The target was a heme biosynthesis enzyme from Cytophagales, or possibly one domain of it. The site was mostly helical, combining aromatic side chains with charged and polar ones, and the binder was a 115-residue nanobody.

Target sequence: MNPDRVKQLEKFLQEDPNDSFSIYALALEYLPSNKLKSEELFNNLLKNHPDYIGTYYHAAALQSELGNIEKAETIYTNGISKAKELNEAHALRELQSAYTNFQFEND

Starting nanobody: QVQLQESGGGLVQPGGSLRLSCAASGSVSSINMMGWYRQPPGKQREWVATIISKGRTLYADSVKGRFAISRDNAKNTVYLQMNDLKPEDTAVYYCNAELLSGESWGQGTQVTVSS

A model of the two together, with the target as the first chain:
Amino acid sequence: MNPDRVKQLEKFLQEDPNDSFSIYALALEYLPSNKLKSEELFNNLLKNHPDYIGTYYHAAALQSELGNIEKAETIYTNGISKAKELNEAHALRELQSAYTNFQFEND
Amino acid sequence: QVQLQESGGGLVQPGGSLRLSCAASGSVSSINMMGWYRQPPGKQREWVATIISKGRTLYADSVKGRFAISRDNAKNTVYLQMNDLKPEDTAVYYCNAELLSGESWGQGTQVTVSS
């Protein structure tokens, strides 16, 4: 976690609380050190910015790490559906690969 | 996968300028953001600057006003213009790309600010 970067991202969010990039970047900054805060920020993105395709990979992986297997599967499948809808070919490929690995690990 | 190649490092006197370049190749459409980090002698790697896909920029307080990050999307290249260089800016500078599923790092380029 980089304090200066967090400070600037939080300032961006004060200026525009709906800036999905700032929410996403902040969620990634907290991911190694504060998984609860990271989860809150990813949940905000899933609820309020469902078209921000970068969310699904990280949010699902975090839920799987936390042991919330059904929630992780829902996020993966919703992300795959959203990537198809938005014609996001690279995100789709990455999400499908991650979902396949998730299934093997929980089979 | 994404490969990053830095260039532009060197020896410069205090008050001088350098421009670093970082060319990205491979699966470049997957890059969310790119940035620069540095590792001063005997210290941990520290963040310097970031540029995102929409051109918004962030800077560490220690370099704000002296360094400028920019991107040429056609060349998949990020630049770090370093002005008013100081001895404490001496470090190995690394380019970083953040991807959907991880990150990629360059090999580093040495910047030495000395008389």
């Amino acid at each position: 976690m980089n304090p200066d970067r967090v400070k600037q991202l939080e300032k961006f969010l004060q200026e525009d609380p709906n800036d999905s990039f700032s929410i996403y970047a902040l969620a990634l900054e907290y991911l190694p050190s504060n998984k609860l805060k990271s989860e809150e920020l990813f949940n905000n993105l899933l609820k309020n910015h469902p078209d921000y395709i970068g969310t699904y990979y990280h949010a699902a992986a975090l839920q799987s790490e936390l042991g919330n297997i059904e929630k992780a599967e829902t996020i993966y499948t919703n992300g795959i559906s959203k990537a198809k809808e938005l014609n996001e070919a690279h995100a789709l490929r990455e999400l499908q690969s991650a979902y396949t690995n998730f299934q093997f690990e929980n089979d | 996968q994404v490969q990053l190649q830095e260039s532009g490092g060197g020896l410069v006197q205090p008050g001088g300028s350098l421009r670093l370049s970082c060319a990205a190749s491979g699966s470049v459409s997957s890059i969310n953001m790119m940035g620069w980090y540095r590792q001063p002698p005997g210290k941990q790697r520290e963040w310097v600057a970031t540029i995102i896909s929409k051109g918004r920029t962030l800077y560490a307080d220690s370099v704000k006003g002296r360094f400028a990050i920019s991107r040429d999307n056609a060349k998949n290249t990020v630049y770090l213009q370093m002005n008013d260089l100081k001895p404490e800016d001496t470090a190995v500078y690394y380019c970083n790309a953040e991807l959907l599923s991880g990150e990629s790092w360059g090999q580093g380029t040495q910047v030495t600010v000395s008389s």

All structures and binding effects here were model predictions, so experiments might show something different. Numbering ran sequentially along each chain, not by an antibody scheme. Every mutation was in the binder, and each candidate was compared with the parent sequence, the best design up to that point.

## Candidate 1

Changing asparagine 32 to serine in CDR1 was predicted to be neutral for binding. Asn32 had hydrogen-bonded to target Tyr24, whereas the shorter serine only grazed that residue and Phe21. The hydrogen bond therefore seemed dispensable, and the parent sequence stayed.

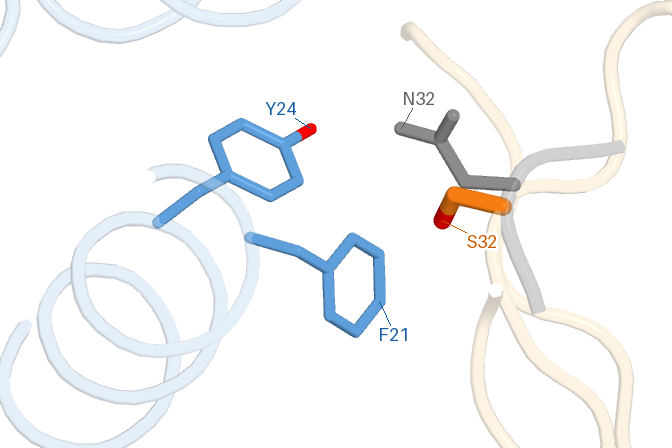
Asparagine 32 to serine near target Phe21 and Tyr24, with the old side chain gray, the new one orange and target residues blue. Each close-up shows one of several predicted models, with close polar atoms joined by dashes; the text follows the consensus of the predictions, so the two can differ.

## Candidate 2

With lysine 54 to glycine in CDR2, predicted affinity held. Neither residue made steady contact with the target, which probably explained why the side chain could go. The mutation was not adopted here.

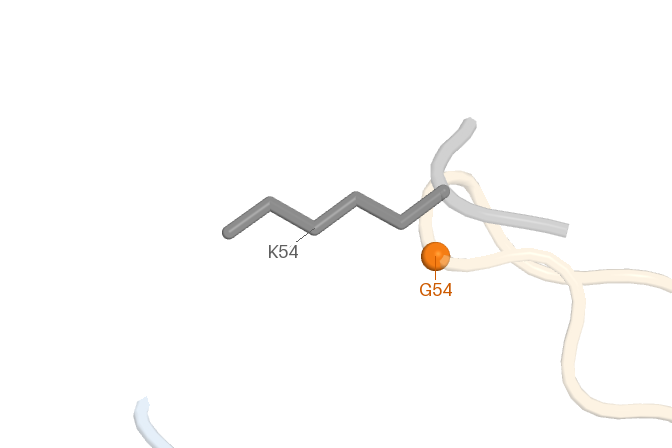
Lysine 54 to glycine, with no target residue near enough to draw.

## Candidate 3

Asparagine 32 to threonine plus arginine 56 to serine hurt predicted binding. In CDR2, Arg56 had lain against target Phe12 and formed salt bridges with Glu15 and Asp19. Serine lacked that reach and charge, a plausible cause, but the candidate could not be placed reliably on the target and neither mutation was isolated.

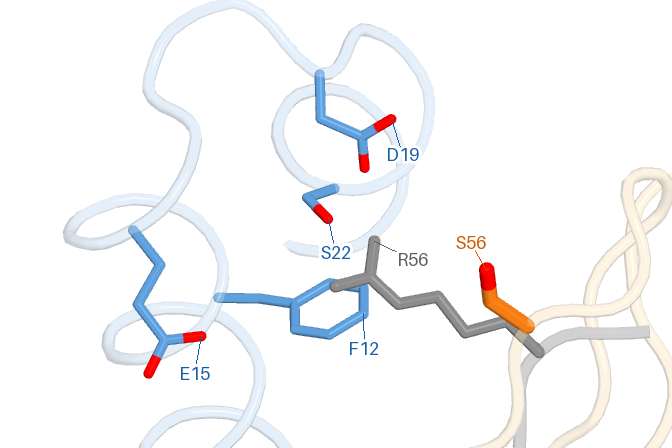
Arginine 56 to serine beside target Phe12, Glu15 and Asp19.

## Candidate 4

Once the binder took on threonine 57 to leucine in CDR2, its modelled engagement was enhanced. Threonine had brushed target Phe12, and leucine only brushed Phe12 and Gln8, while binder Met33 lost its packing on target Phe21. The contacts did not explain the gain, but Leu57 joined the parent sequence.

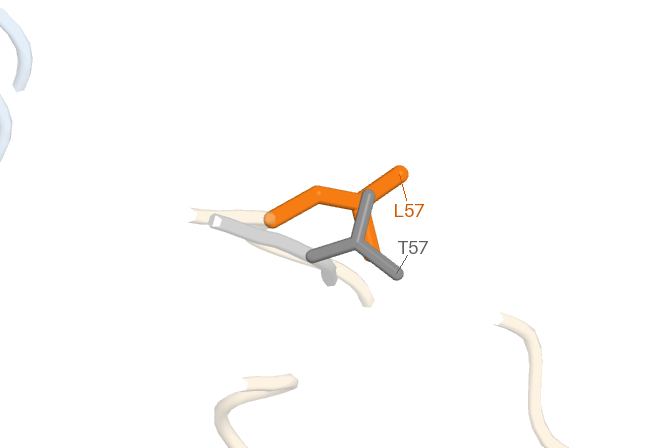
Threonine 57 to leucine, with no target residue near enough to draw.

## Candidate 5

The variant with arginine 56 to glycine and leucine 100 to tyrosine was predicted to bind less tightly than the parent sequence. In CDR3, Tyr100 kept leucine's packing on target Gly54 and Ala91 and its backbone hydrogen bond to His58, and also reached Ile53. Gly56 gave up all of arginine's contacts, making it the likelier, though unproven, cause.

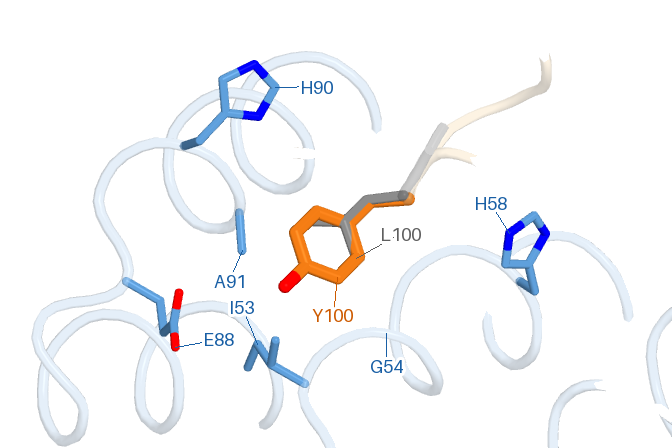
Leucine 100 to tyrosine among target Ile53, Gly54, His58 and Ala91.

## Candidate 6

For isoleucine 52 to leucine with serine 53 to glycine, both in CDR2, the computed verdict was stabilizing for binding. Leu52 kept isoleucine's contact with target Phe21 and added Ala25, while Gly53 barely met the Phe21 ring that serine had rested on. Leucine's different branching may have fitted this hydrophobic patch better, although credit could not be divided. Both were carried forward.

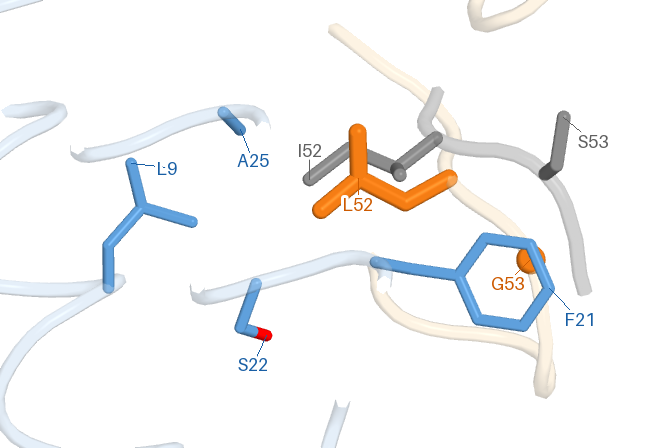
Isoleucine 52 to leucine and serine 53 to glycine near target Phe21 and Ala25.

## Candidate 7

When glycine 53 to valine and glutamate 98 to tyrosine went in, predicted affinity fell sharply. In CDR3, Glu98 had hydrogen-bonded to target Tyr24 and packed against it and Leu28. Tyr98 instead met target Arg5, Phe21 and Ala25, and Val53 had no steady contact. Binder Met33, Leu52 and Ser101 also lost contacts, suggesting that the added bulk had shifted the binding pose.

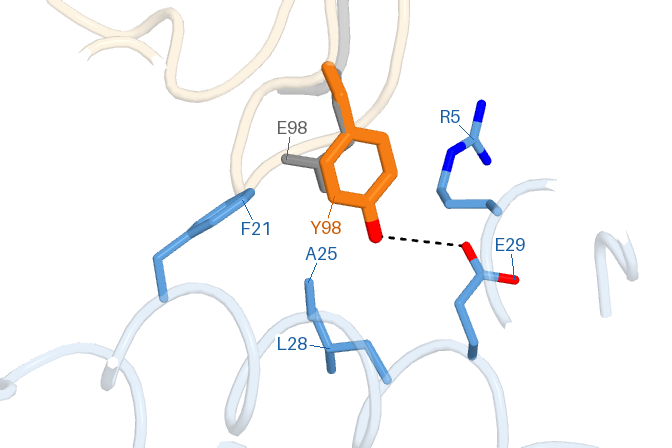
Glutamate 98 to tyrosine near target Arg5, Phe21 and Ala25, with the old binder laid onto the new pose.

## Candidate 8

Glycine 53 to leucine together with arginine 56 to phenylalanine hurt predicted binding badly. No trustworthy pose emerged, so the new contacts were unknown. Phenylalanine could not have replaced arginine's salt bridge to target Asp19, and leucine may have crowded the loop beside target Phe21.

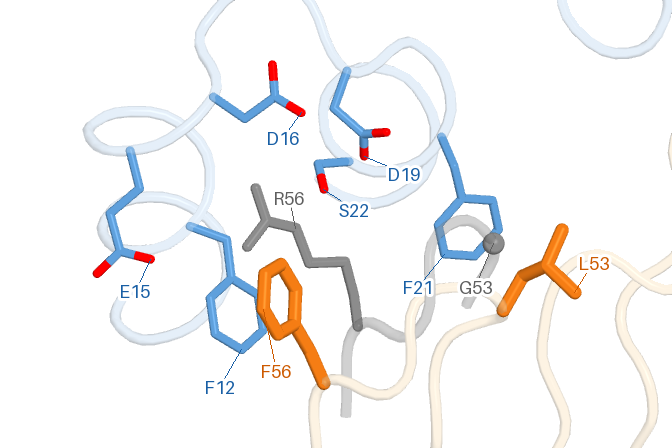
Arginine 56 to phenylalanine and glycine 53 to leucine near target Phe12, Asp19 and Phe21.

## Candidate 9

Taking on lysine 54 to glycine and leucine 100 to isoleucine enhanced the binder's predicted engagement. Ile100 traded target Gly54 for Tyr57, keeping Ala91 and the backbone bond to His58. Binder position 54, where lysine had by then come to rest on target Phe21, now just grazed it, and Leu52 swapped target Ala25 for Phe12.

The glycine's earlier neutrality hinted that isoleucine's fit against the aromatic ring mattered, but that test had used a different parent sequence. Both mutations were kept.

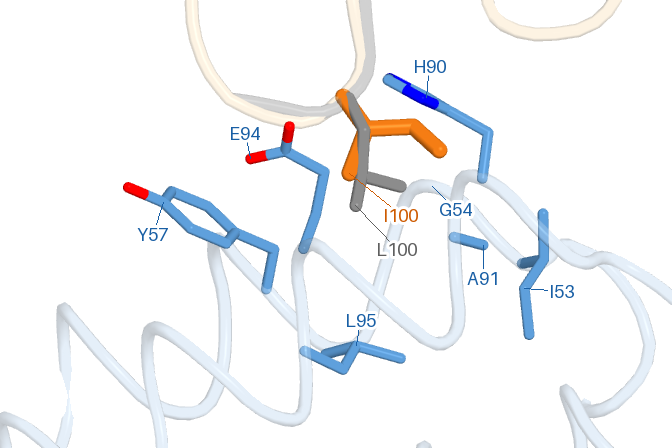
Leucine 100 to isoleucine among target Gly54, Tyr57 and Ala91.

## Candidate 10

The variant with glutamate 98 to arginine and glutamate 103 to glutamine, both in CDR3, was modelled to bind about as tightly as the parent sequence. Arg98 kept the packing on target Leu28 but lost Tyr24, and position 103 made no steady contact either way. A negative charge at 98 thus seemed unnecessary. Neither mutation was kept.

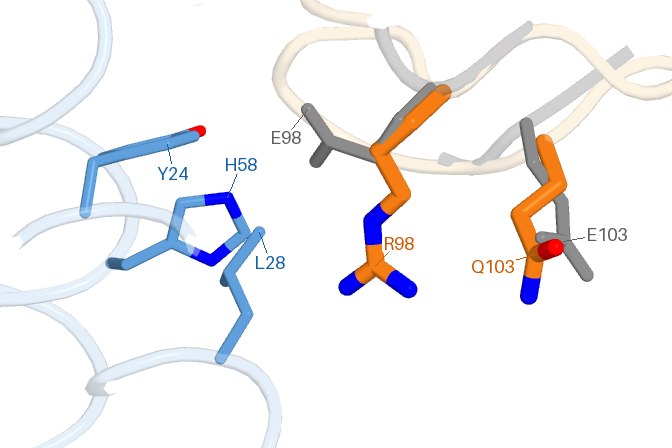
Glutamate 98 to arginine and glutamate 103 to glutamine, with target Tyr24, Leu28 and His58.

## Candidate 11

Leucine 52 to alanine with glycine 53 to arginine was computed to be strongly destabilizing for binding. Leu52 had spanned target Phe12, Phe21 and Ser22, whereas alanine reached only Phe21. Arg53 found no steady partner, and binder Arg56 lost its salt bridge to target Glu15. Thinner hydrophobic packing and bulk at 53 could both have contributed.

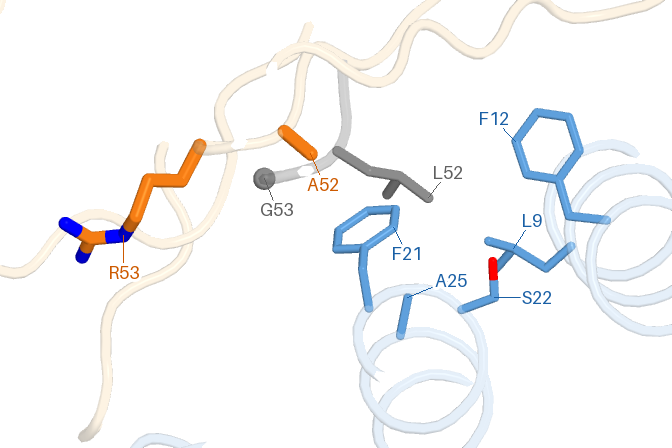
Leucine 52 to alanine and glycine 53 to arginine near target Phe12, Phe21 and Ser22.

## Candidate 12

With glycine 54 to tyrosine alone, predicted affinity dropped steeply. Tyrosine packed against target Phe21, which glycine had only skimmed, while binder Leu52 lost target Phe12. That loss had also occurred harmlessly in candidate 10, so the contacts explained little. Since flexible lysine had been tolerated here, the rigid ring may have strained the loop.

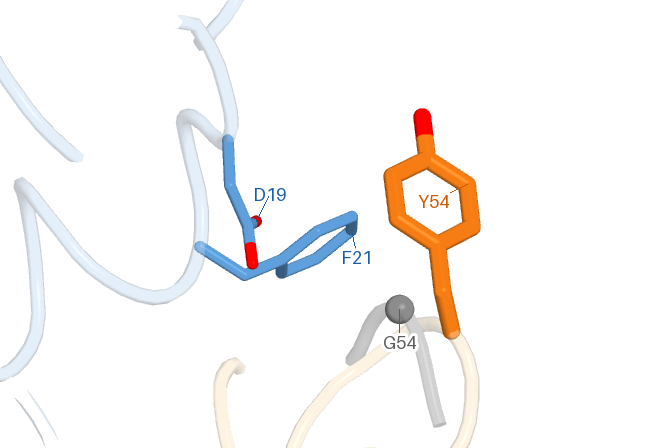
Glycine 54 to tyrosine beside target Asp19 and Phe21.

## Candidate 13

The pairing of arginine 56 to methionine and glutamate 98 to tyrosine hurt modelled binding. Met56 preserved the packing on target Phe12 but, being uncharged, lost both salt bridges. Tyr98 lost target Tyr24 and scarcely reached Leu28. This suggested that hydrophobic contact alone was insufficient at 56, though the tyrosine might have shared the blame.

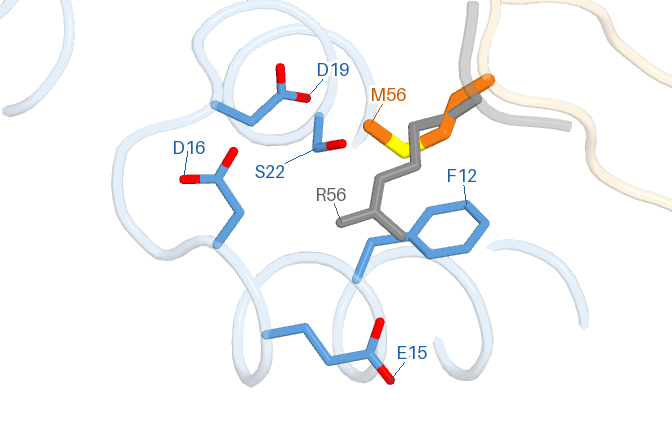
Arginine 56 to methionine near target Phe12, Glu15 and Asp19.

## Candidate 14

With glycine 53 to serine and glutamate 98 to arginine, engagement was expected to be preserved. Ser53 restored the original packing on target Phe21, and Arg98 again held Leu28 while losing Tyr24. A small side chain apparently still fitted at 53. The parent sequence was unchanged.

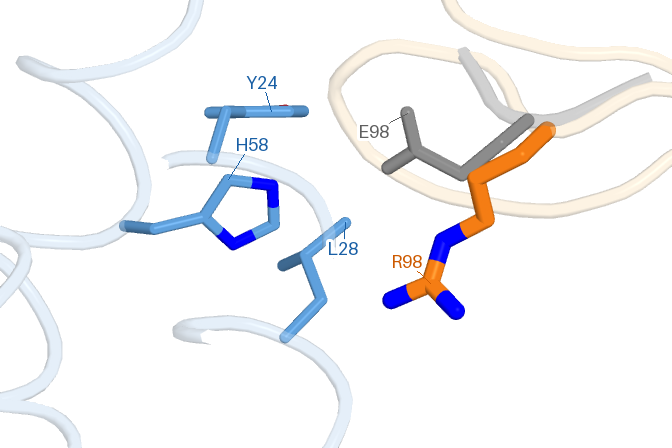
Glutamate 98 to arginine near target Tyr24, Leu28 and His58.

## Candidate 15

The variant carrying glycine 54 to tyrosine and isoleucine 100 to leucine was predicted to bind far less tightly than the parent sequence. Tyr54 again lay on target Phe21, and Leu100 moved from target Tyr57 back to Gly54. The tyrosine alone had already caused a large drop, so little could be concluded about leucine.

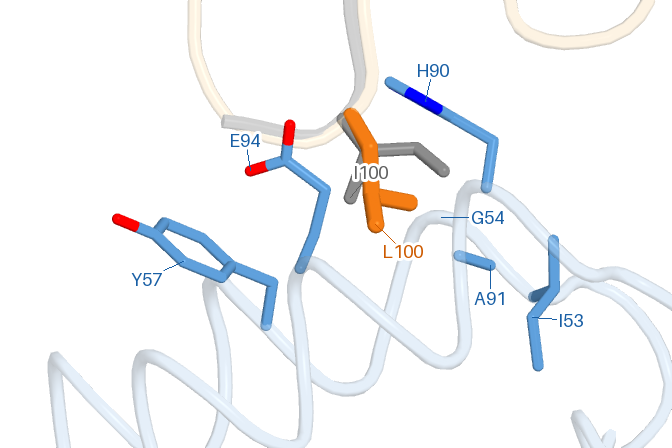
Isoleucine 100 to leucine among target Gly54, Tyr57 and Ala91.

## Candidate 16

Asparagine 32 to leucine with leucine 99 to tyrosine was predicted to destabilize binding. Leu32 still touched target Tyr24 but could not hydrogen-bond to it, and binder Glu98 lost its hold on that ring too. In CDR3, Tyr99 lost leucine's faint contacts with target Tyr24 and His58. Since losing the Tyr24 hydrogen bonds had been tolerated before, the larger side chains may have been the problem.

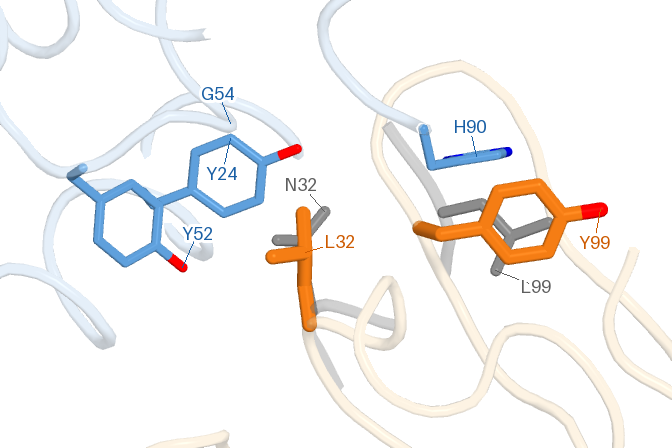
Asparagine 32 to leucine and leucine 99 to tyrosine, with target Tyr24, Tyr52 and His90.

## What the target wanted

The best design was candidate 9, which carried Leu52, Gly53, Gly54, Leu57 and Ile100. It had a confidently modelled interface and was predicted to bind far better than the starting nanobody.

Final sequence: QVQLQESGGGLVQPGGSLRLSCAASGSVSSINMMGWYRQPPGKQREWVATILGGGRLLYADSVKGRFAISRDNAKNTVYLQMNDLKPEDTAVYYCNAELISGESWGQGTQVTVSS

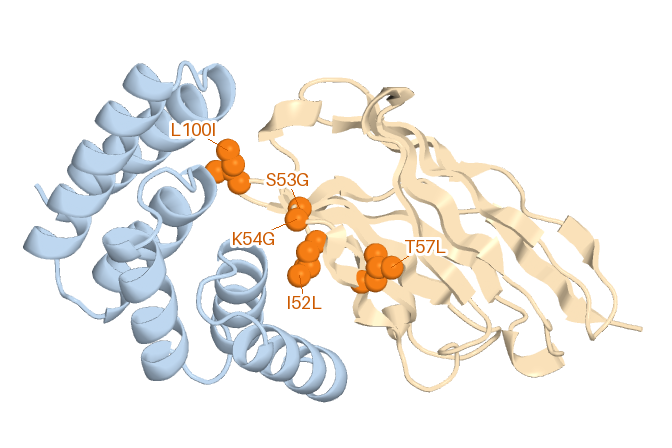
The final complex, with the target pale blue, the binder pale orange and side chains that differ from the start as orange spheres.

In CDR2, the predictions favored leucine at 52, against target Phe12, Phe21 and Ser22, and arginine at 56, reaching over Phe12 to Glu15 and Asp19. Leucine at 57 was also preferred, for unclear reasons. In CDR3, they favored an aliphatic residue at 100, with isoleucine meeting target Tyr57 and Ala91 and its backbone bonding to His58. Binder Met33, Trp47, Leu58, Tyr59 and Ser101 supplied further contacts but were never varied.

Small polar residues sufficed at binder position 32, as did glycine or serine at 53 and glutamate or arginine at 98. The clearest thing to avoid was tyrosine at 54. The predictions also went against larger residues at 53, alanine at 52, tyrosine at 98 and any tested replacement of Arg56, although those were only ever tried alongside a second mutation.